A lone methionine lies among the lysines, glutamates and small hydrophobic patches of a mostly helical site on the target, a hemerythrin domain-containing protein from a Candidatus Woesearchaeota archaeon.

Target sequence: MDLIQQLKQEHIEILRLFEGMDLRLLKETIITHLELENNLLYPALAKCKEKEPKELSLKFSKEMIGISKKTLVFFGKYEKINVLKLRKDVEFNKGLAERIMEIKKRFAIEESILFPAYEKYVRG

Starting minibinder, 77 residues: SKEKKEKLLDLLFEELDEYMFIFVYLLLNMIKAVIEDSDDGDDGEEEIKKIVKEFFSEYKKNKKKFKKEIKEIVESL

All structures and effects here come from comparing computed models, with nothing measured. Each step mutates the working design, the best binder so far.

## Step 1: I51->Y

Problem: I51, on the binder's second helix, rests against target V90. Is I51->Y harmful or helpful to the complex?

Solution: Very harmful, by prediction, so it is dropped. The binder has no reliable placement, perhaps because tyrosine is too bulky beside V90.

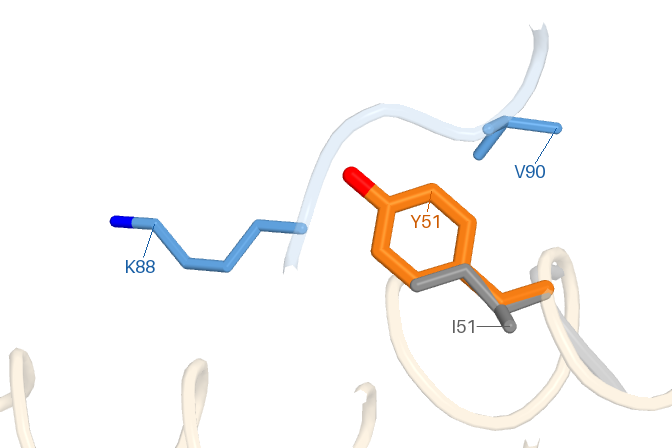
I51->Y near target K88 and V90, with the old side chain gray, the new orange and target residues blue. In every panel, a dashed line is a polar contact in that particular model; the description keeps to bonds found in a majority of the models.

## Step 2: E18->L, A33->V

Problem: On the binder's first helix, E18 forms a salt bridge with target K104, and A33 touches target R87 and K88. The E18->L, A33->V variant binds better: agree or disagree?

Solution: Disagree; it is predicted to bind far worse and is discarded. Its placement is uncertain, possibly through lost charge pairing or crowding by valine.

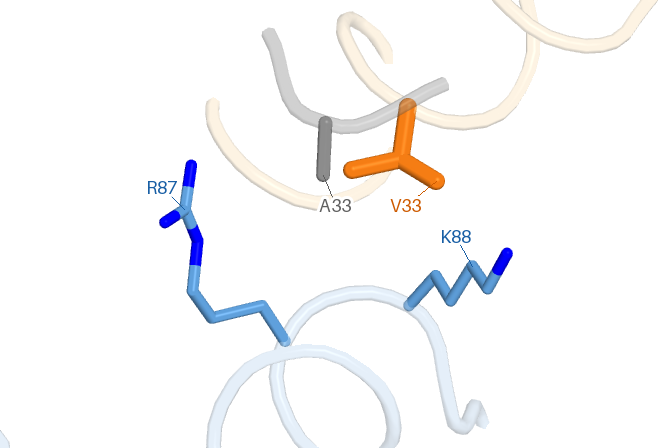
A33->V beside target R87 and K88.

## Step 3: E15->K, D37->K

Problem: First-helix E15 touches target A108 near E111, while binder D37 pairs with target K88. With E15->K and D37->K, is binding tightened or loosened?

Solution: Greatly loosened in the model, and neither stays. No convincing complex forms. Repulsion from target K88 may outweigh any attraction gained toward E111.

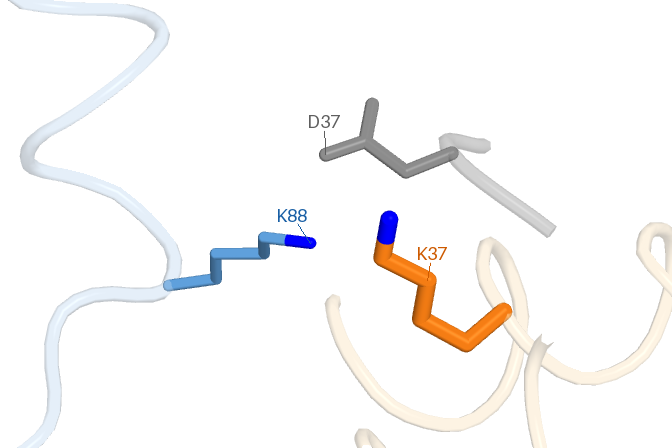
D37->K near target K88, overlaid on the earlier pose.

## Step 4: Y25->H, E58->D

Problem: First-helix Y25 lies against target E19 and hydrogen-bonds to its backbone; second-helix E58 touches target K94. Are Y25->H and E58->D predicted to strengthen or weaken binding?

Solution: Predicted to weaken it, so both are dropped. Neither new residue holds a lasting contact, plausibly because both are shorter.

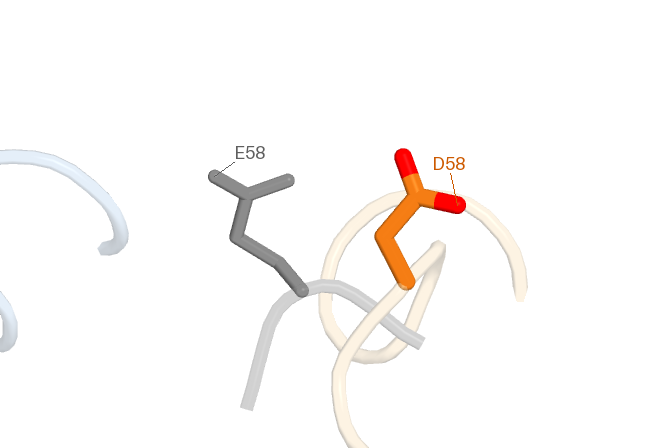
E58->D, with the old binder overlaid on the new pose and no target residue close enough to draw.

## Step 5: F55->W

Problem: Second-helix F55 sits against target N93, K94 and A97. Is F55->W positive, negative or null for affinity?

Solution: Negative, by prediction, so F55 stays. Tryptophan touches the same residues, leaving the decline unexplained by contacts.

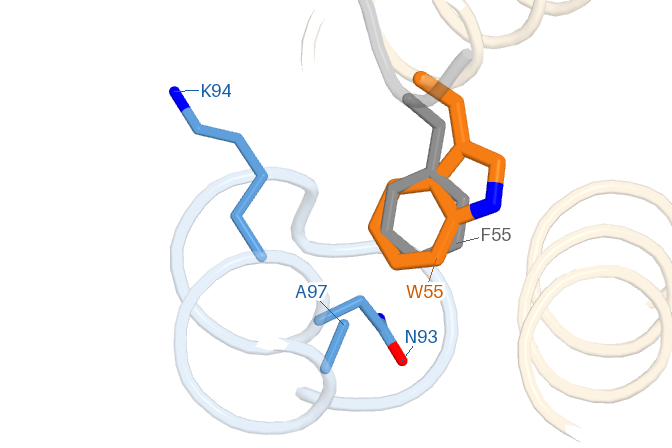
F55->W against target N93, K94 and A97.

## Step 6: F21->K

Problem: First-helix F21 makes no consistent target contact. Is F21->K harmful or helpful?

Solution: The model finds it very harmful, and F21 remains. The binder no longer docks reliably. Contacts do not explain this, though the ring might support the binder's own fold.

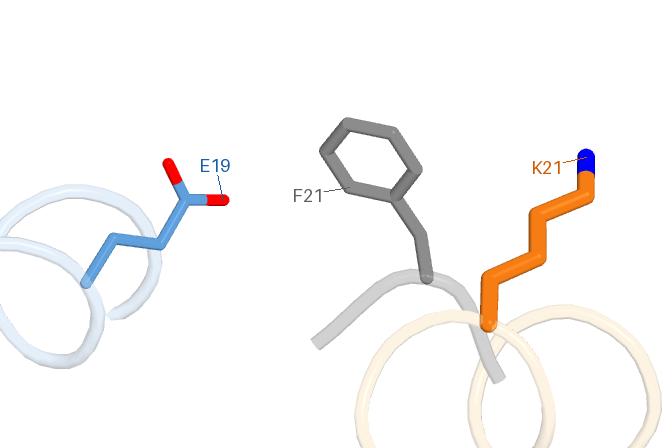
F21->K near target E19.

## Step 7: D37->S, I73->A

Problem: Binder D37 pairs with target K88, and second-helix I73 touches target F60 and I109. D37->S with I73->A makes a better binder: agree or disagree?

Solution: Disagree; predicted binding is far worse, and both are rejected. No clear docking emerges. Serine gives up a charge and alanine gives up hydrophobic bulk, so either could be responsible.

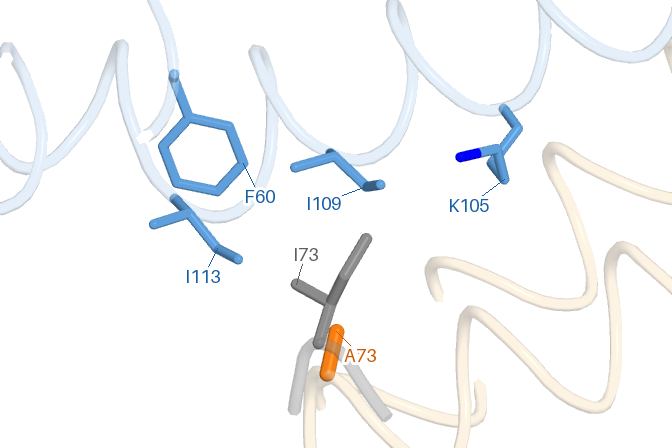
I73->A overlaid on the earlier pose, with target F60, K105, I109 and I113.

## Step 8: E15->Q, E54->M

Problem: Binder E15 touches target A108 near the like-charged E111, and second-helix E54 grazes target V90. Do E15->Q and E54->M tighten or loosen binding?

Solution: They loosen it sharply in the prediction and are dropped. The binder's position becomes uncertain, which the modest original contacts do not explain.

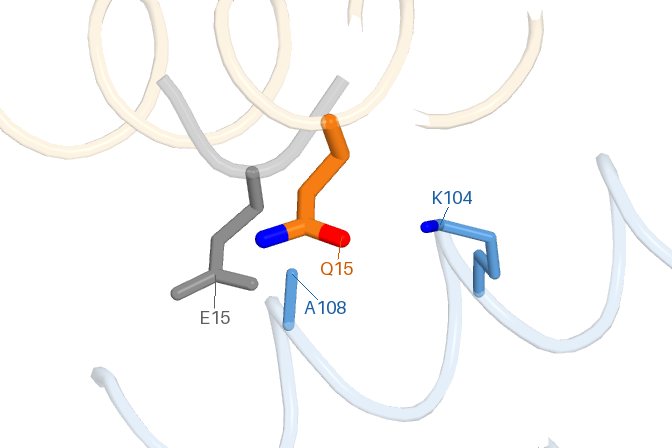
E15->Q near target K104 and A108.

## Step 9: F13->L, Y19->M

Problem: On the first helix, F13 has no regular target contact, while Y19 lies against target M101 and K104. Should F13->L with Y19->M strengthen or weaken binding?

Solution: The pair is predicted to weaken it greatly and is discarded. No dependable complex appears. Either lost ring could matter, through the binder's fold or the interface.

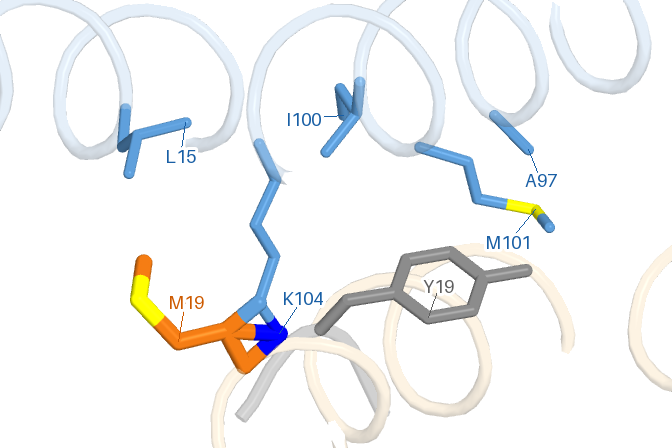
Y19->M among target L15, A97, I100, M101 and K104.

## Step 10: E58->F, N62->Q

Problem: On the second helix, E58 touches target K94 near the acidic E98, and N62 touches target M101. Are E58->F and N62->Q positive, negative or null for affinity?

Solution: Positive, as modelled, and both enter the working design. F58 covers target K94, A97 and E98, while Q62 meets E98. The ring probably relieves repulsion and packs along the carbon stems of the charged side chains, although this step cannot separate the mutations.

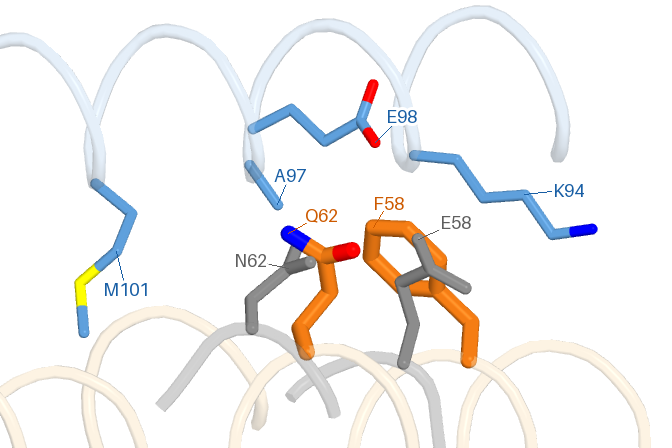
E58->F and N62->Q with target K94, A97, E98 and M101.

## Step 11: F58->E

Problem: Binder F58 now spans target K94, A97 and E98. With Q62 retained, is F58->E harmful or helpful?

Solution: Very harmful in the model, so F58 stays. Glutamate keeps only the K94 contact. This reversal isolates position 58 and suggests that phenylalanine drives the preceding gain.

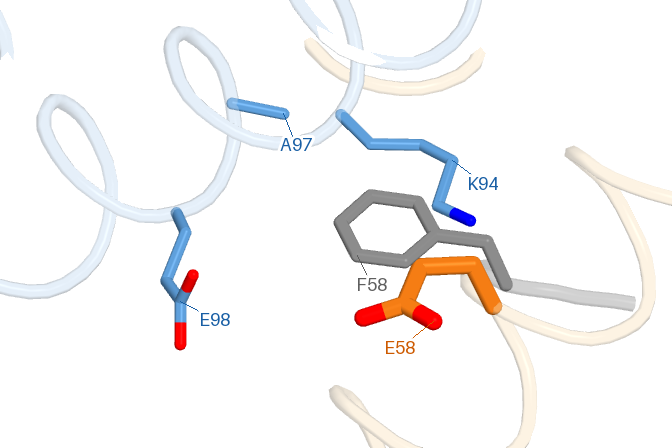
F58->E beside target K94, A97 and E98.

## Step 12: E18->P, F58->Y

Problem: Binder E18 pairs with target K104, and F58 covers target K94, A97 and E98. The E18->P, F58->Y variant binds better: agree or disagree?

Solution: Disagree; computed binding is far worse, and neither is kept. Y58 retains the ring's contacts and hydrogen-bonds to the K94 backbone, but P18 loses the salt bridge. Proline also disrupts helices, making it the likelier culprit, though tyrosine is not cleared.

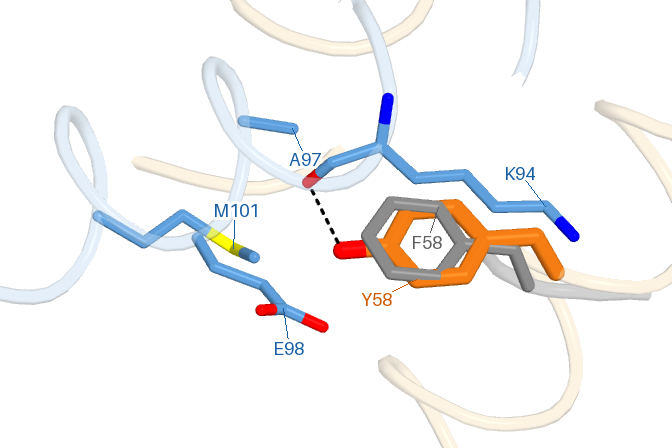
F58->Y with target K94, A97, E98 and M101.

## Step 13: L8->F, E47->T

Problem: In the working design, first-helix L8 touches target I109, and second-helix E47 pairs with target K88. With L8->F and E47->T, is binding tightened or loosened?

Solution: Loosened, by the look of the model, so both are dropped. Both positions lose their hold on the target. The ring may fit poorly, and threonine cannot replace the charge.

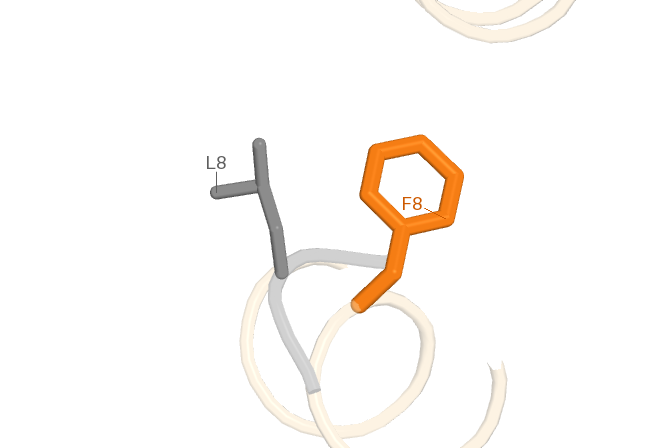
L8->F, with the old binder overlaid on the new pose and no target residue within drawing range.

## Step 14: Y19->M

Problem: Binder Y19 now touches target A97 and M101. Is Y19->M alone predicted to strengthen or weaken binding?

Solution: Predicted to strengthen it, and M19 is carried forward. It touches target M101, while binder L8 gains target I113. A flexible side chain may settle better against the target's methionine. The loss in step 9 may therefore reflect F13->L or the earlier sequence background.

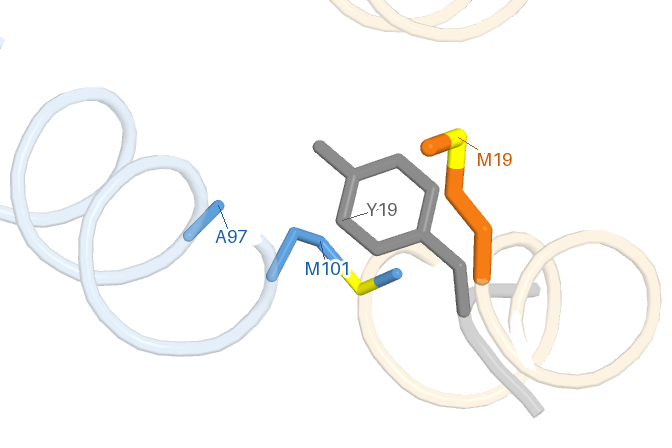
Y19->M beside target A97 and M101.

## Step 15: L8->W, I22->F

Problem: On the first helix, L8 touches target I109 and I113, and I22 touches target I100 and K104. Are L8->W and I22->F positive, negative or null for affinity?

Solution: Negative, as computed, and neither stays. W8 keeps only I113, F22 meets target F18 and I100, and binder E18 loses its salt bridge to K104. The larger rings may displace the helix.

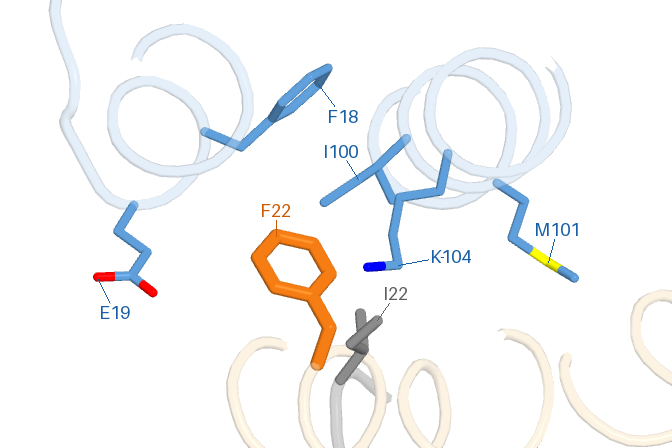
I22->F among target F18, E19, I100, M101 and K104.

## Step 16: L26->F, D37->E

Problem: First-helix L26 touches target A97, and binder D37 pairs with target K88. Are L26->F and D37->E harmful or helpful?

Solution: Neither; the prediction is roughly neutral, and the working design stands. F26 reaches target N93, L96, A97 and I100, and E37 preserves the salt bridge. Losses elsewhere, including binder I22 against target K104, may offset the added packing.

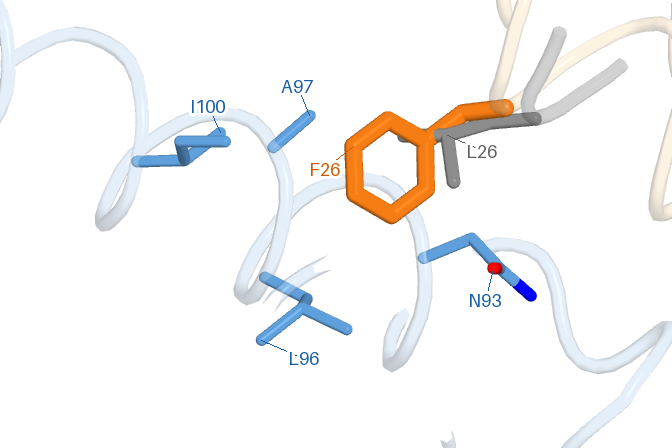
L26->F with target N93, L96, A97 and I100.

## Step 17: K4->N, E15->I

Problem: Early in the first helix, K4 brushes target S112, while E15 now pairs with target K104. K4->N with E15->I makes a better binder: agree or disagree?

Solution: Agree, it is predicted to bind better, and both are kept. N4 settles against target S112 and P116, I15 lies along target K104, and binder L8 gains target A108. Isoleucine may suit the lysine's carbon stem while binder E18 still pairs with its charge, but either mutation could supply the gain.

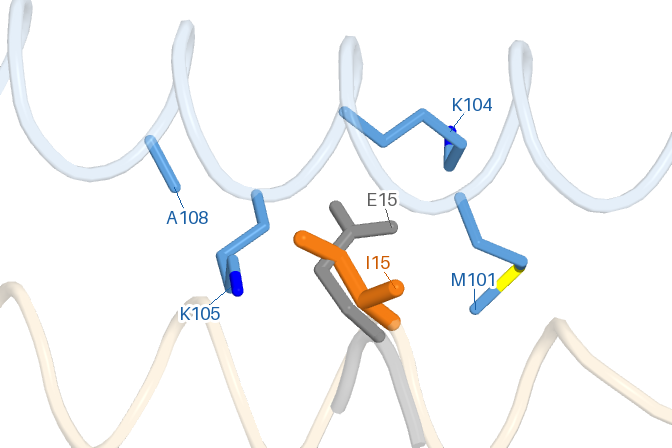
E15->I near target M101, K104, K105 and A108.

## Step 18: M30->P, E75->N

Problem: First-helix M30 touches target K88, V90 and N93; second-helix E75 has no stable target contact. Do M30->P and E75->N tighten or loosen binding?

Solution: They loosen it in the model and are dropped. P30 loses N93, and nearby binder residues A33 and V34 lose target R87 and K88 respectively. Proline probably distorts this stretch of helix, though it is not tested alone.

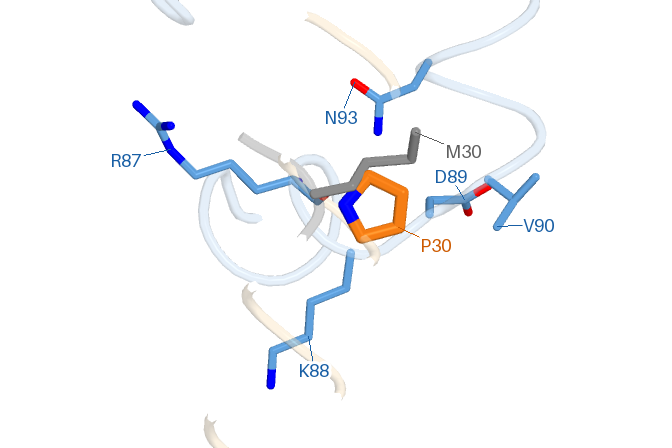
M30->P with target R87, K88, D89, V90 and N93.

## Step 19: K7->D, Y25->F

Problem: First-helix K7 skims target E111 and S112, and binder Y25 touches target E19 and hydrogen-bonds to its backbone. Should K7->D with Y25->F strengthen or weaken binding?

Solution: Neither; predicted binding stays about the same, and the pair is not adopted. D7 grazes S112, and F25 rests on E19 without the hydrogen bond, suggesting that the ring matters more than its hydroxyl.

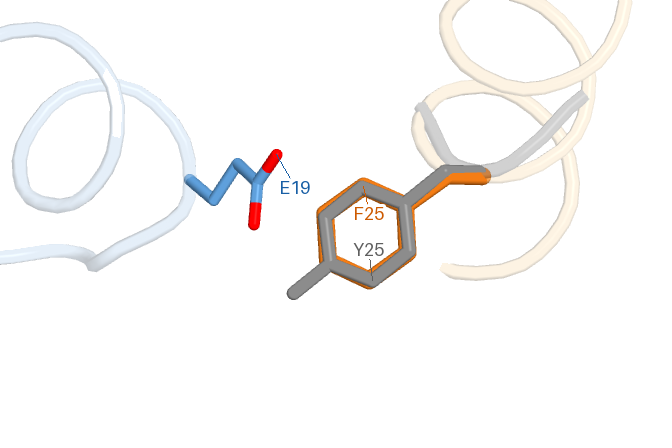
Y25->F beside target E19.

## What the target wants

The best design comes from step 17 and is predicted to bind far better than the start. It carries K4->N, E15->I, Y19->M, E58->F and N62->Q.

Final sequence: SKENKEKLLDLLFEILDEMMFIFVYLLLNMIKAVIEDSDDGDDGEEEIKKIVKEFFSFYKKQKKKFKKEIKEIVESL

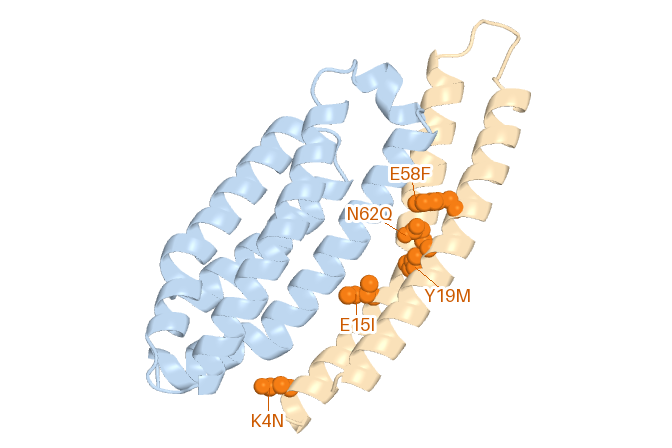
The final complex, with the target pale blue, the binder pale orange and side chains changed from the start as orange spheres.

The predictions favor two helices that lay hydrophobic side chains across target A97, I100, M101 and the stems of neighboring lysines. The clearest binder preferences are phenylalanine at 58, against target K94 and E98, and methionine at 19, against target M101. Single mutations also support keeping binder I51, F55 and F21, while N4 and I15 are supported only as a pair. Binder L8, I22 and M30 supply further packing, and either tyrosine or phenylalanine appears acceptable at 25.

Around this core, the models pair acidic binder residues with target lysines: E18 with K104, D37 with K88, E54 with K94 and E69 with K105. Every variant that removes the acid at 18, 37 or 54 fares far worse, although each carries a second mutation. The predictions discourage tyrosine at 51 and tryptophan at 55 and, less certainly, large rings at 8 or 22 and proline within the first helix.